Binding this bacterial glutaredoxin family protein means covering a surface where aromatic side chains sit among acidic and basic ones. A binder has to bury the rings without leaving the neighboring charges short of partners. The binder here is a nanobody, numbered sequentially along its chain. All structures and binding changes are computational predictions, not measurements.

Target: MTTQLTVYTRRGCHLCNEMVQALERLRPELGFQLQDVDIDSDSELRSRYDTRVPVLAAGEVEICYYFLEEARLRAHLGASG

Starting nanobody: QVQLQESGGGLVQPGGSLRLSCAASGRIPSNAYYSWFRQAPGKEREFVAVARFLRGSTFYADSVQGRFTVSRDDAKNTVYLQMNSLKPEDTAVYYCAIDQLPPGRLGEQYWGQGTQVTVSA

Predicted structure:
């Protein structure tokens, strides 16, 4: 079973790039799939995340933001299994 | 509930320095994130810096990298933004914010009222 993760980002957000790169380095070990969503493409996403990008989420669960919290990600993947 | 108060803004010449303070009241978790944003007249609010002091993580916007530094004084429950080599483009109201990281969803983000920084000859 492959967990789908979403990272909410913004164009020109270098902190967002840092989180995405860290997630890609973990993907071979952890086996999740990652979707990148631009918050400026949707006014509701912009309203929710404008001051919080990047946000790592699984469905409606927000796992962490700004910096990747690897322990939280691993806990989520273990619980959702 | 957390309440934040910025101070230290003012008028400064290009090339000068200022240190902004963000004093927090109330209980703040050790793993909170502290951030600075700024807003110039007629412009959207702009990210400046974010820090997670527990793990020593900091990140700065490209426009301020190498000139601005975030630090904390745990004894005073205060976060600082040291601003060096100031430019007219840095003129803005500066806001500090604190974020808490509860399990499962985004927590409340707390904001100060802002402090004005003006850089002009």
């Amino acid at each position: 079973m492959t967990t789908q993760l979403t990272v909410y980002t913004r164009r020109g957000c270098h902190l967002c790039n840092e989180m995405v790169q860290a997630l890609e380095r973990l993907r071979p070990e952890l086996g999740f799939q990652l979707q990148d969503v631009d918050i400026d493409s949707d006014s509701e996403l912009r309203s929710r995340y404008d001051t919080r990008v990047p946000v790592l989420a699984a469905g409606e669960v927000e796992i962490c933001y700004y910096f990747l919290e690897e322990a939280r990600l691993r806990a989520h993947l273990g619980a959702s299994g | 509930q957390v309440q934040l108060q910025e101070s230290g803004g003012g008028l400064v010449q290009p090339g000068g320095s200022l240190r902004l303070s963000c004093a927090a009241s109330g209980r703040i978790p050790s793993n909170a994130y502290y951030s600075w944003f700024r807003q110039a007249p007629g412009k959207e609010r702009e990210f400046v810096a974010v820090a997670r002091f527990l793990r020593g993580s900091t990140f700065y916007a490209d426009s301020v990298q190498g000139r601005f530094t975030v630090s904390r004084d745990d004894a005073k429950n205060t976060v600082y933004l040291q601003m060096n080599s100031l430019k007219p483009e840095d003129t803005a109201v500066y806001y500090c914010a604190i974020d808490q990281l509860p399990p499962g969803r985004l927590g409340e983000q707390y904001w100060g009222q802002g402090t004005q920084v003006t850089v002009s000859a």

Each step is compared with the parent, meaning the best design so far. The first substitution is S57R, in CDR2, where the serine rests against target F67. It is predicted to diminish binding, though with some doubt. Arginine keeps the F67 contact, but nearby binder R55 loses its salt bridge to target E69, a possible cost.

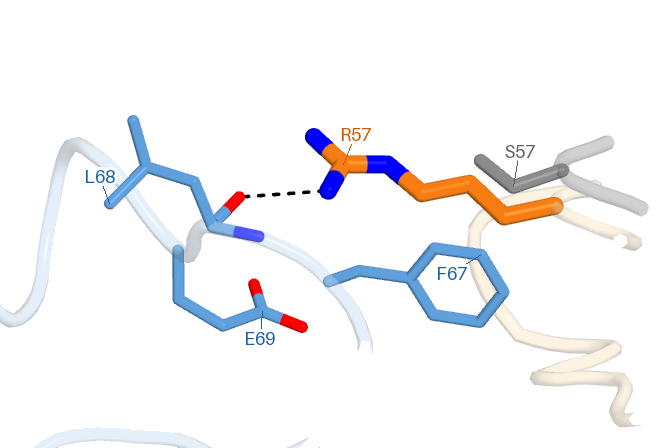
S57R near target F67, L68 and E69, with the old side chain gray, the new one orange and target residues blue. Here and below, any dashes link polar atoms that lie close in one sampled model; only those that persist from model to model count as bonds in the text.

Next, R52Y replaces a CDR2 arginine that lies against target F67 and pairs with E69. This is computed to be unfavorable. Tyrosine still meets F67, but the salt bridges from binder positions 52 and 55 both disappear, and leaving E69 without a cation probably hurts.

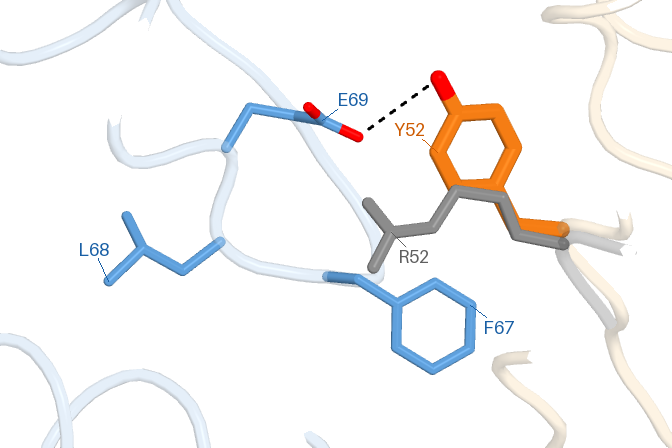
R52Y beside target F67, L68 and E69.

D99E lengthens a CDR3 aspartate that sits against target R52 and Y65, forming a salt bridge with the first and a hydrogen bond with the second. Predicted binding is greatly diminished, and no reliable complex emerges. Since the charge is unchanged, the carboxylate's exact reach seems to matter.

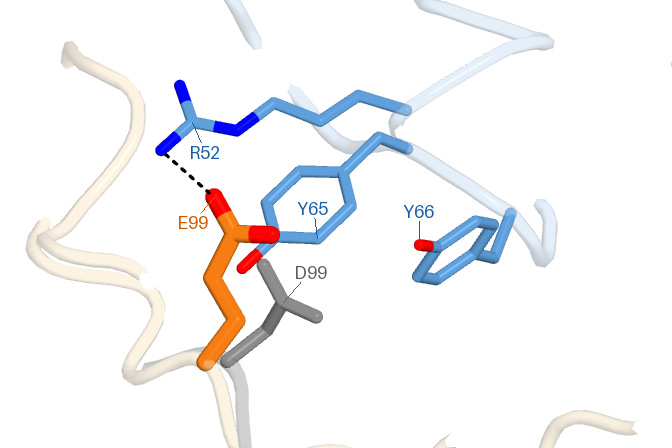
D99E with target R52, Y65 and Y66.

A51D alters a CDR2 alanine with no lasting target contact. The result is computed to be very unfavorable, with no credible docking. Contacts do not explain it, though this position usually faces a nanobody's core, where a charge could disturb the fold.

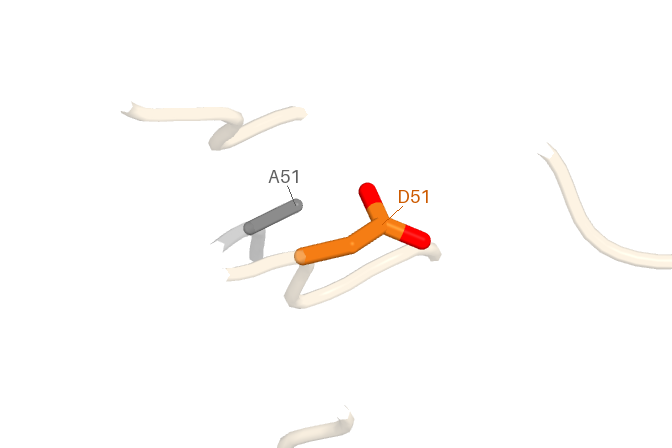
A51D, with no target residue close enough to show.

S57W and L106Y come together. Binder S57 touches target F67, while CDR3's L106 nestles among target Y49, R52, E62 and Y65 and hydrogen-bonds to E62 through its backbone. The pair is predicted to diminish binding sharply. The placement becomes uncertain, and either larger ring could be crowding the interface.

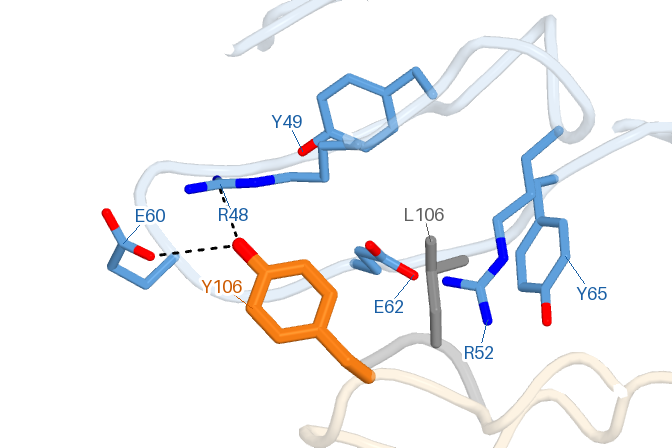
L106Y among target Y49, R52, E62 and Y65.

V50K and R55Q change two CDR2 residues: a valine against target Y66 and F67, and an arginine paired with E69. They are computed to be strongly unfavorable, leaving no dependable model of the complex. Burying lysine against the rings may be costly, as may losing the salt bridge.

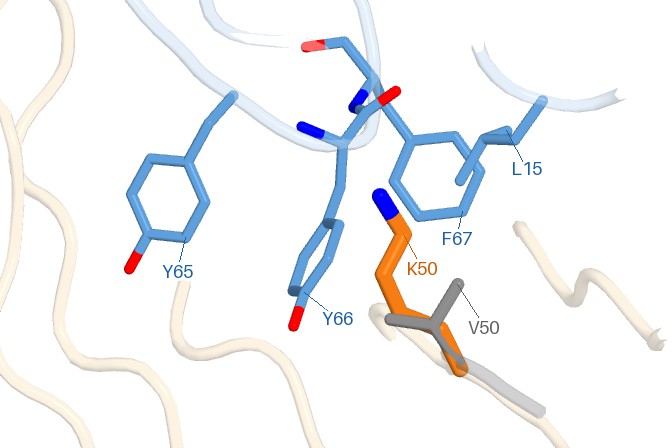
V50K, overlaid on the parent's pose, near target L15, Y65, Y66 and F67.

Y33L is combined with E108Y. In CDR1, Y33 lies across target Y65, Y66 and F67, hydrogen-bonding to E69 and the Y65 backbone; CDR3's E108 only grazes target R52. The predicted effect is to diminish binding severely, and no convincing pose remains. Leucine offers neither ring nor hydroxyl, a plausible cause, although E108Y may contribute.

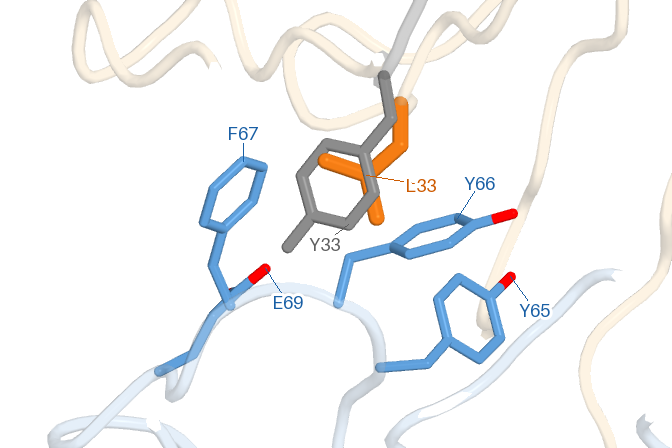
Y33L against target Y65, Y66, F67 and E69.

L101F with L106Y makes two CDR3 leucines aromatic. L101 contacts target C64, Y65 and R72, and L106 occupies the hollow between target Y49, R52, E62 and Y65. The combination is computed to be unfavorable. F101 finds no consistent contact, Y106 merely brushes target R52, and binder G107 loses its backbone hydrogen bond to that arginine. The rings apparently fail to seat where the leucines do.

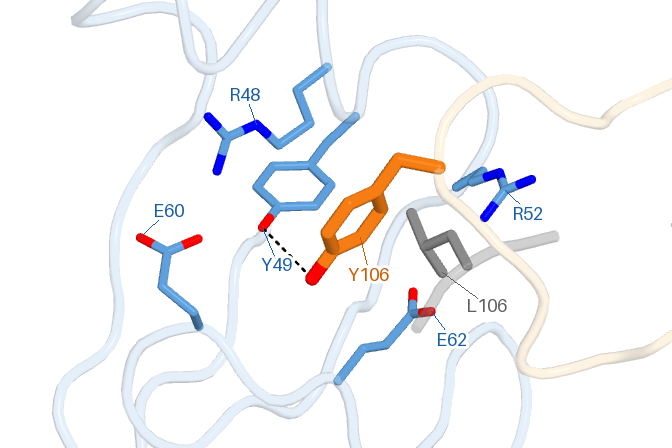
L106Y, with the parent overlaid on the new pose, near target R48, Y49, R52, E60 and E62.

E108P replaces the glutamate that skims target R52. It is predicted to diminish binding. Proline hardly reaches target Y65, while binder F59 loses target H14 and E18, and binder R55 loses E69. Such distant changes suggest that constraining CDR3 shifts the whole nanobody.

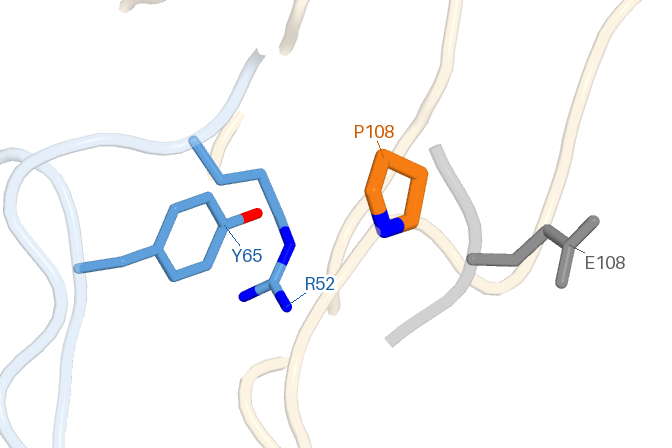
E108P near target R52 and Y65.

D99F and Q109A remove the aspartate's bonds to target R52 and Y65, along with a CDR3 glutamine that hydrogen-bonds to target T51 and leans on R52. The outcome is computed to be highly unfavorable, without a trustworthy binding geometry. Stripping two polar neighbors from target R52 is a likely reason.

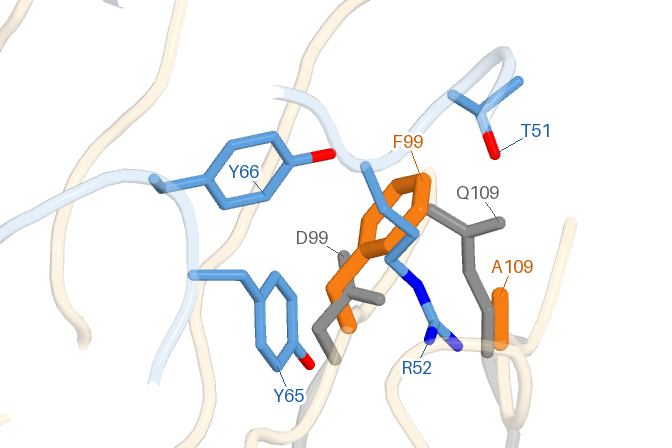
D99F and Q109A, overlaid on the parent's pose, with target T51, R52, Y65 and Y66.

S57W now accompanies L106K, changing the serine on target F67 and the leucine in the hollow. A large drop in binding is predicted, and the complex cannot be placed reliably. Lysine would bring a positive charge close to target R52, but the tryptophan could equally be responsible.

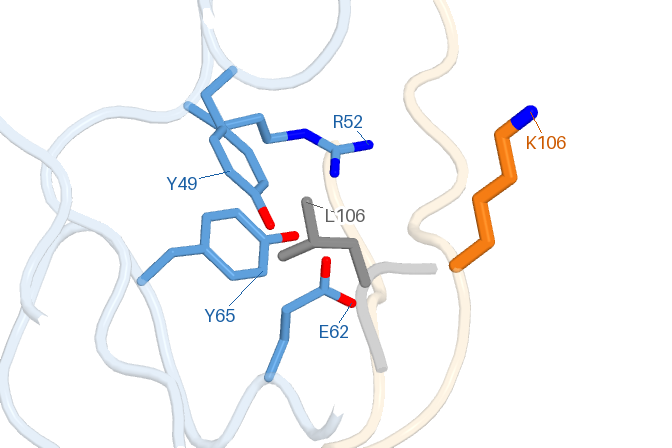
L106K, overlaid on the parent's pose, among target Y49, R52, E62 and Y65.

S57R is paired with L101R, replacing the serine on target F67 and the leucine against C64, Y65 and R72. This is predicted to boost binding, and the variant becomes the parent. R57 keeps F67 and adds a hydrogen bond to the target L68 backbone. R101 forms a salt bridge with target E69, despite lying near the like charge of R72, while binder R52 and R55 no longer pair with E69. Because S57R alone probably hurts, the gain seems to need R101, alone or in partnership.

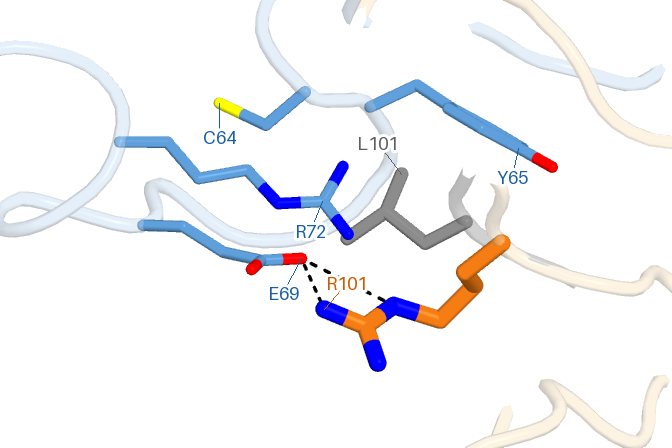
L101R with target C64, Y65, E69 and R72.

R52P and R101D replace binder R52, now without a stable contact, and the arginine paired with target E69. Together they are computed to be unfavorable. P52 touches target F67, and D101 touches Y65 and pairs with R72, but it also faces the negative E69, and binder D99 loses its hydrogen bond to Y65. Serving E69 may matter more than serving R72, though proline could also strain CDR2.

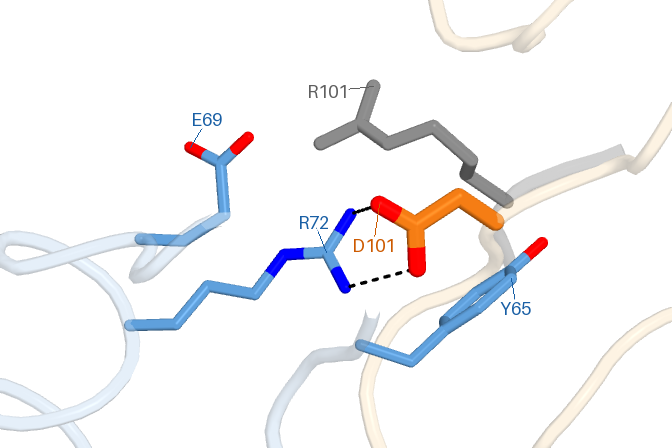
R101D near target Y65, E69 and R72.

R52N and P103G change that same unengaged arginine and a CDR3 proline that scarcely meets target R72. The pair is computed to be favorable and carries forward. N52 settles against target F67, the G103 backbone hydrogen-bonds to R72, and binder L106 gains contact with target V55. A more flexible loop may fit better, but neither substitution is tested alone.

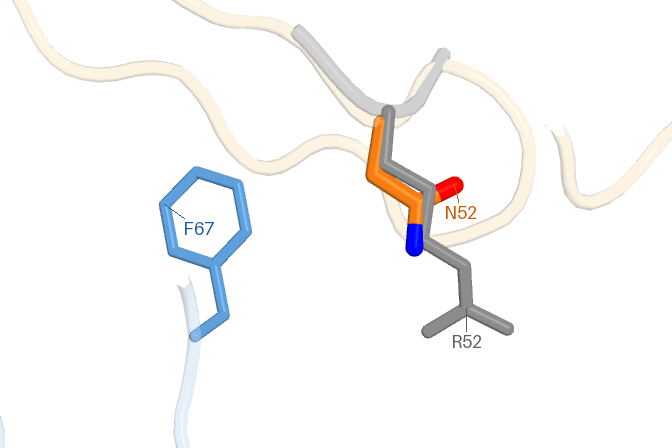
R52N beside target F67.

G103N and L106P replace the glycine bonded to target R72 and the leucine now touching Y49, R52, V55, E62 and Y65. They are predicted to diminish binding greatly. N103 preserves the backbone bond, but P106 retains only E62, and target R52 loses its bonds to binder D99 and G107. Emptying the hollow is the likelier cause.

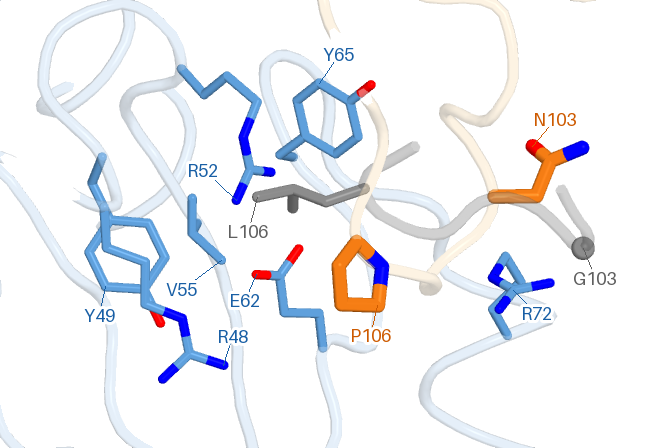
L106P and G103N with target Y49, R52, V55, E62, Y65 and R72.

D99I with Q109Y changes the aspartate bonded to target R52 and Y65 and the glutamine now hydrogen-bonded to T51 and R52. This is computed to be very unfavorable, and no secure pose results. Isoleucine cannot supply the salt bridge, and tyrosine may be too bulky at 109.

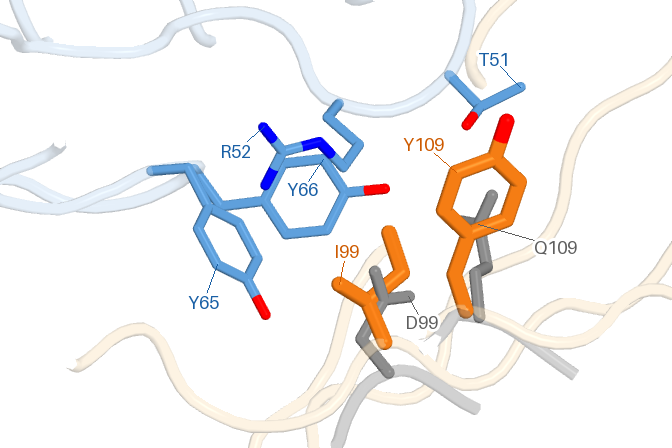
D99I and Q109Y near target T51, R52, Y65 and Y66.

P102R replaces a CDR3 proline that has no persistent target contact in this parent. It is predicted to boost binding and is kept. The arginine makes no lasting contact either, but binder R105 trades its proximity to target R72 for packing on E62, and L106 regains its backbone bond to E62. The benefit may come indirectly from loop shape.

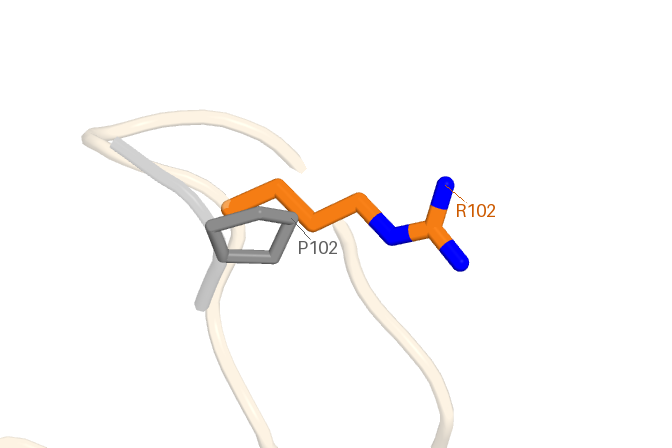
P102R, with no target residue near enough to draw.

D99K reverses the charge of the aspartate bonded to target R52 and Y65. Predicted binding is drastically diminished, with no well-defined complex. Repulsion from target R52 probably compounds the loss of the short carboxylate.

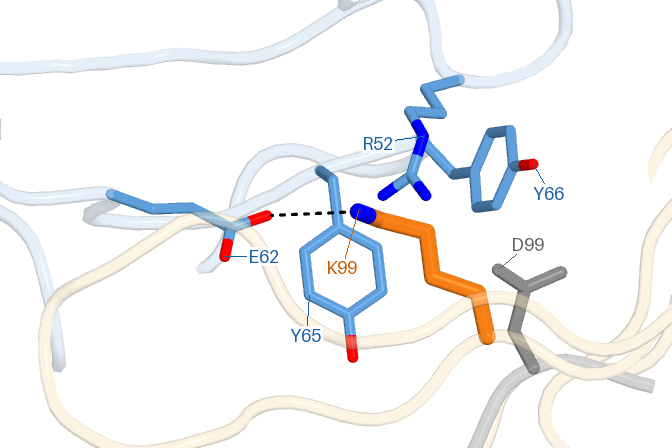
D99K with target R52, E62, Y65 and Y66.

The best design carries R52N, S57R, L101R, P102R and P103G. It has a confidently modeled interface and is predicted to bind far better than the start.

Final nanobody: QVQLQESGGGLVQPGGSLRLSCAASGRIPSNAYYSWFRQAPGKEREFVAVANFLRGRTFYADSVQGRFTVSRDDAKNTVYLQMNSLKPEDTAVYYCAIDQRRGGRLGEQYWGQGTQVTVSA

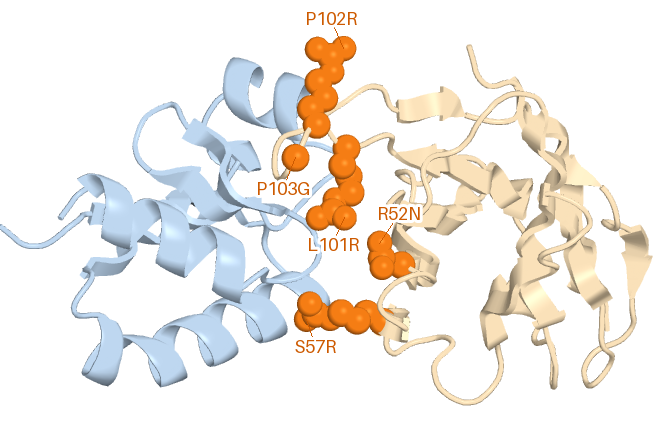
The final complex, with the target pale blue, the binder pale orange and the changed side chains as orange spheres.

The predictions favor covering target Y65, Y66 and F67 with a tyrosine at binder 33 and a small hydrophobic residue at 50, while binder F59 extends the contact to target H14, L15 and E18. Target R52 and Y65 want aspartate at binder 99, where even glutamate fares badly, and the adjoining hollow suits leucine at 106. Binder Q109, F37 and W111 cover target T51. Target E69 appears to want a cation, supplied by arginine at 101 in a design that also has arginine at 57.

The computed room for improvement lies at the edges, in CDR2 and in replacing the prolines at 102 and 103. The predictions argue against a charge at 51 and proline at 108. Judging from paired substitutions only, they also discourage lysine at 50, tryptophan at 57, an acid at 101, and tyrosine, lysine or proline at 106.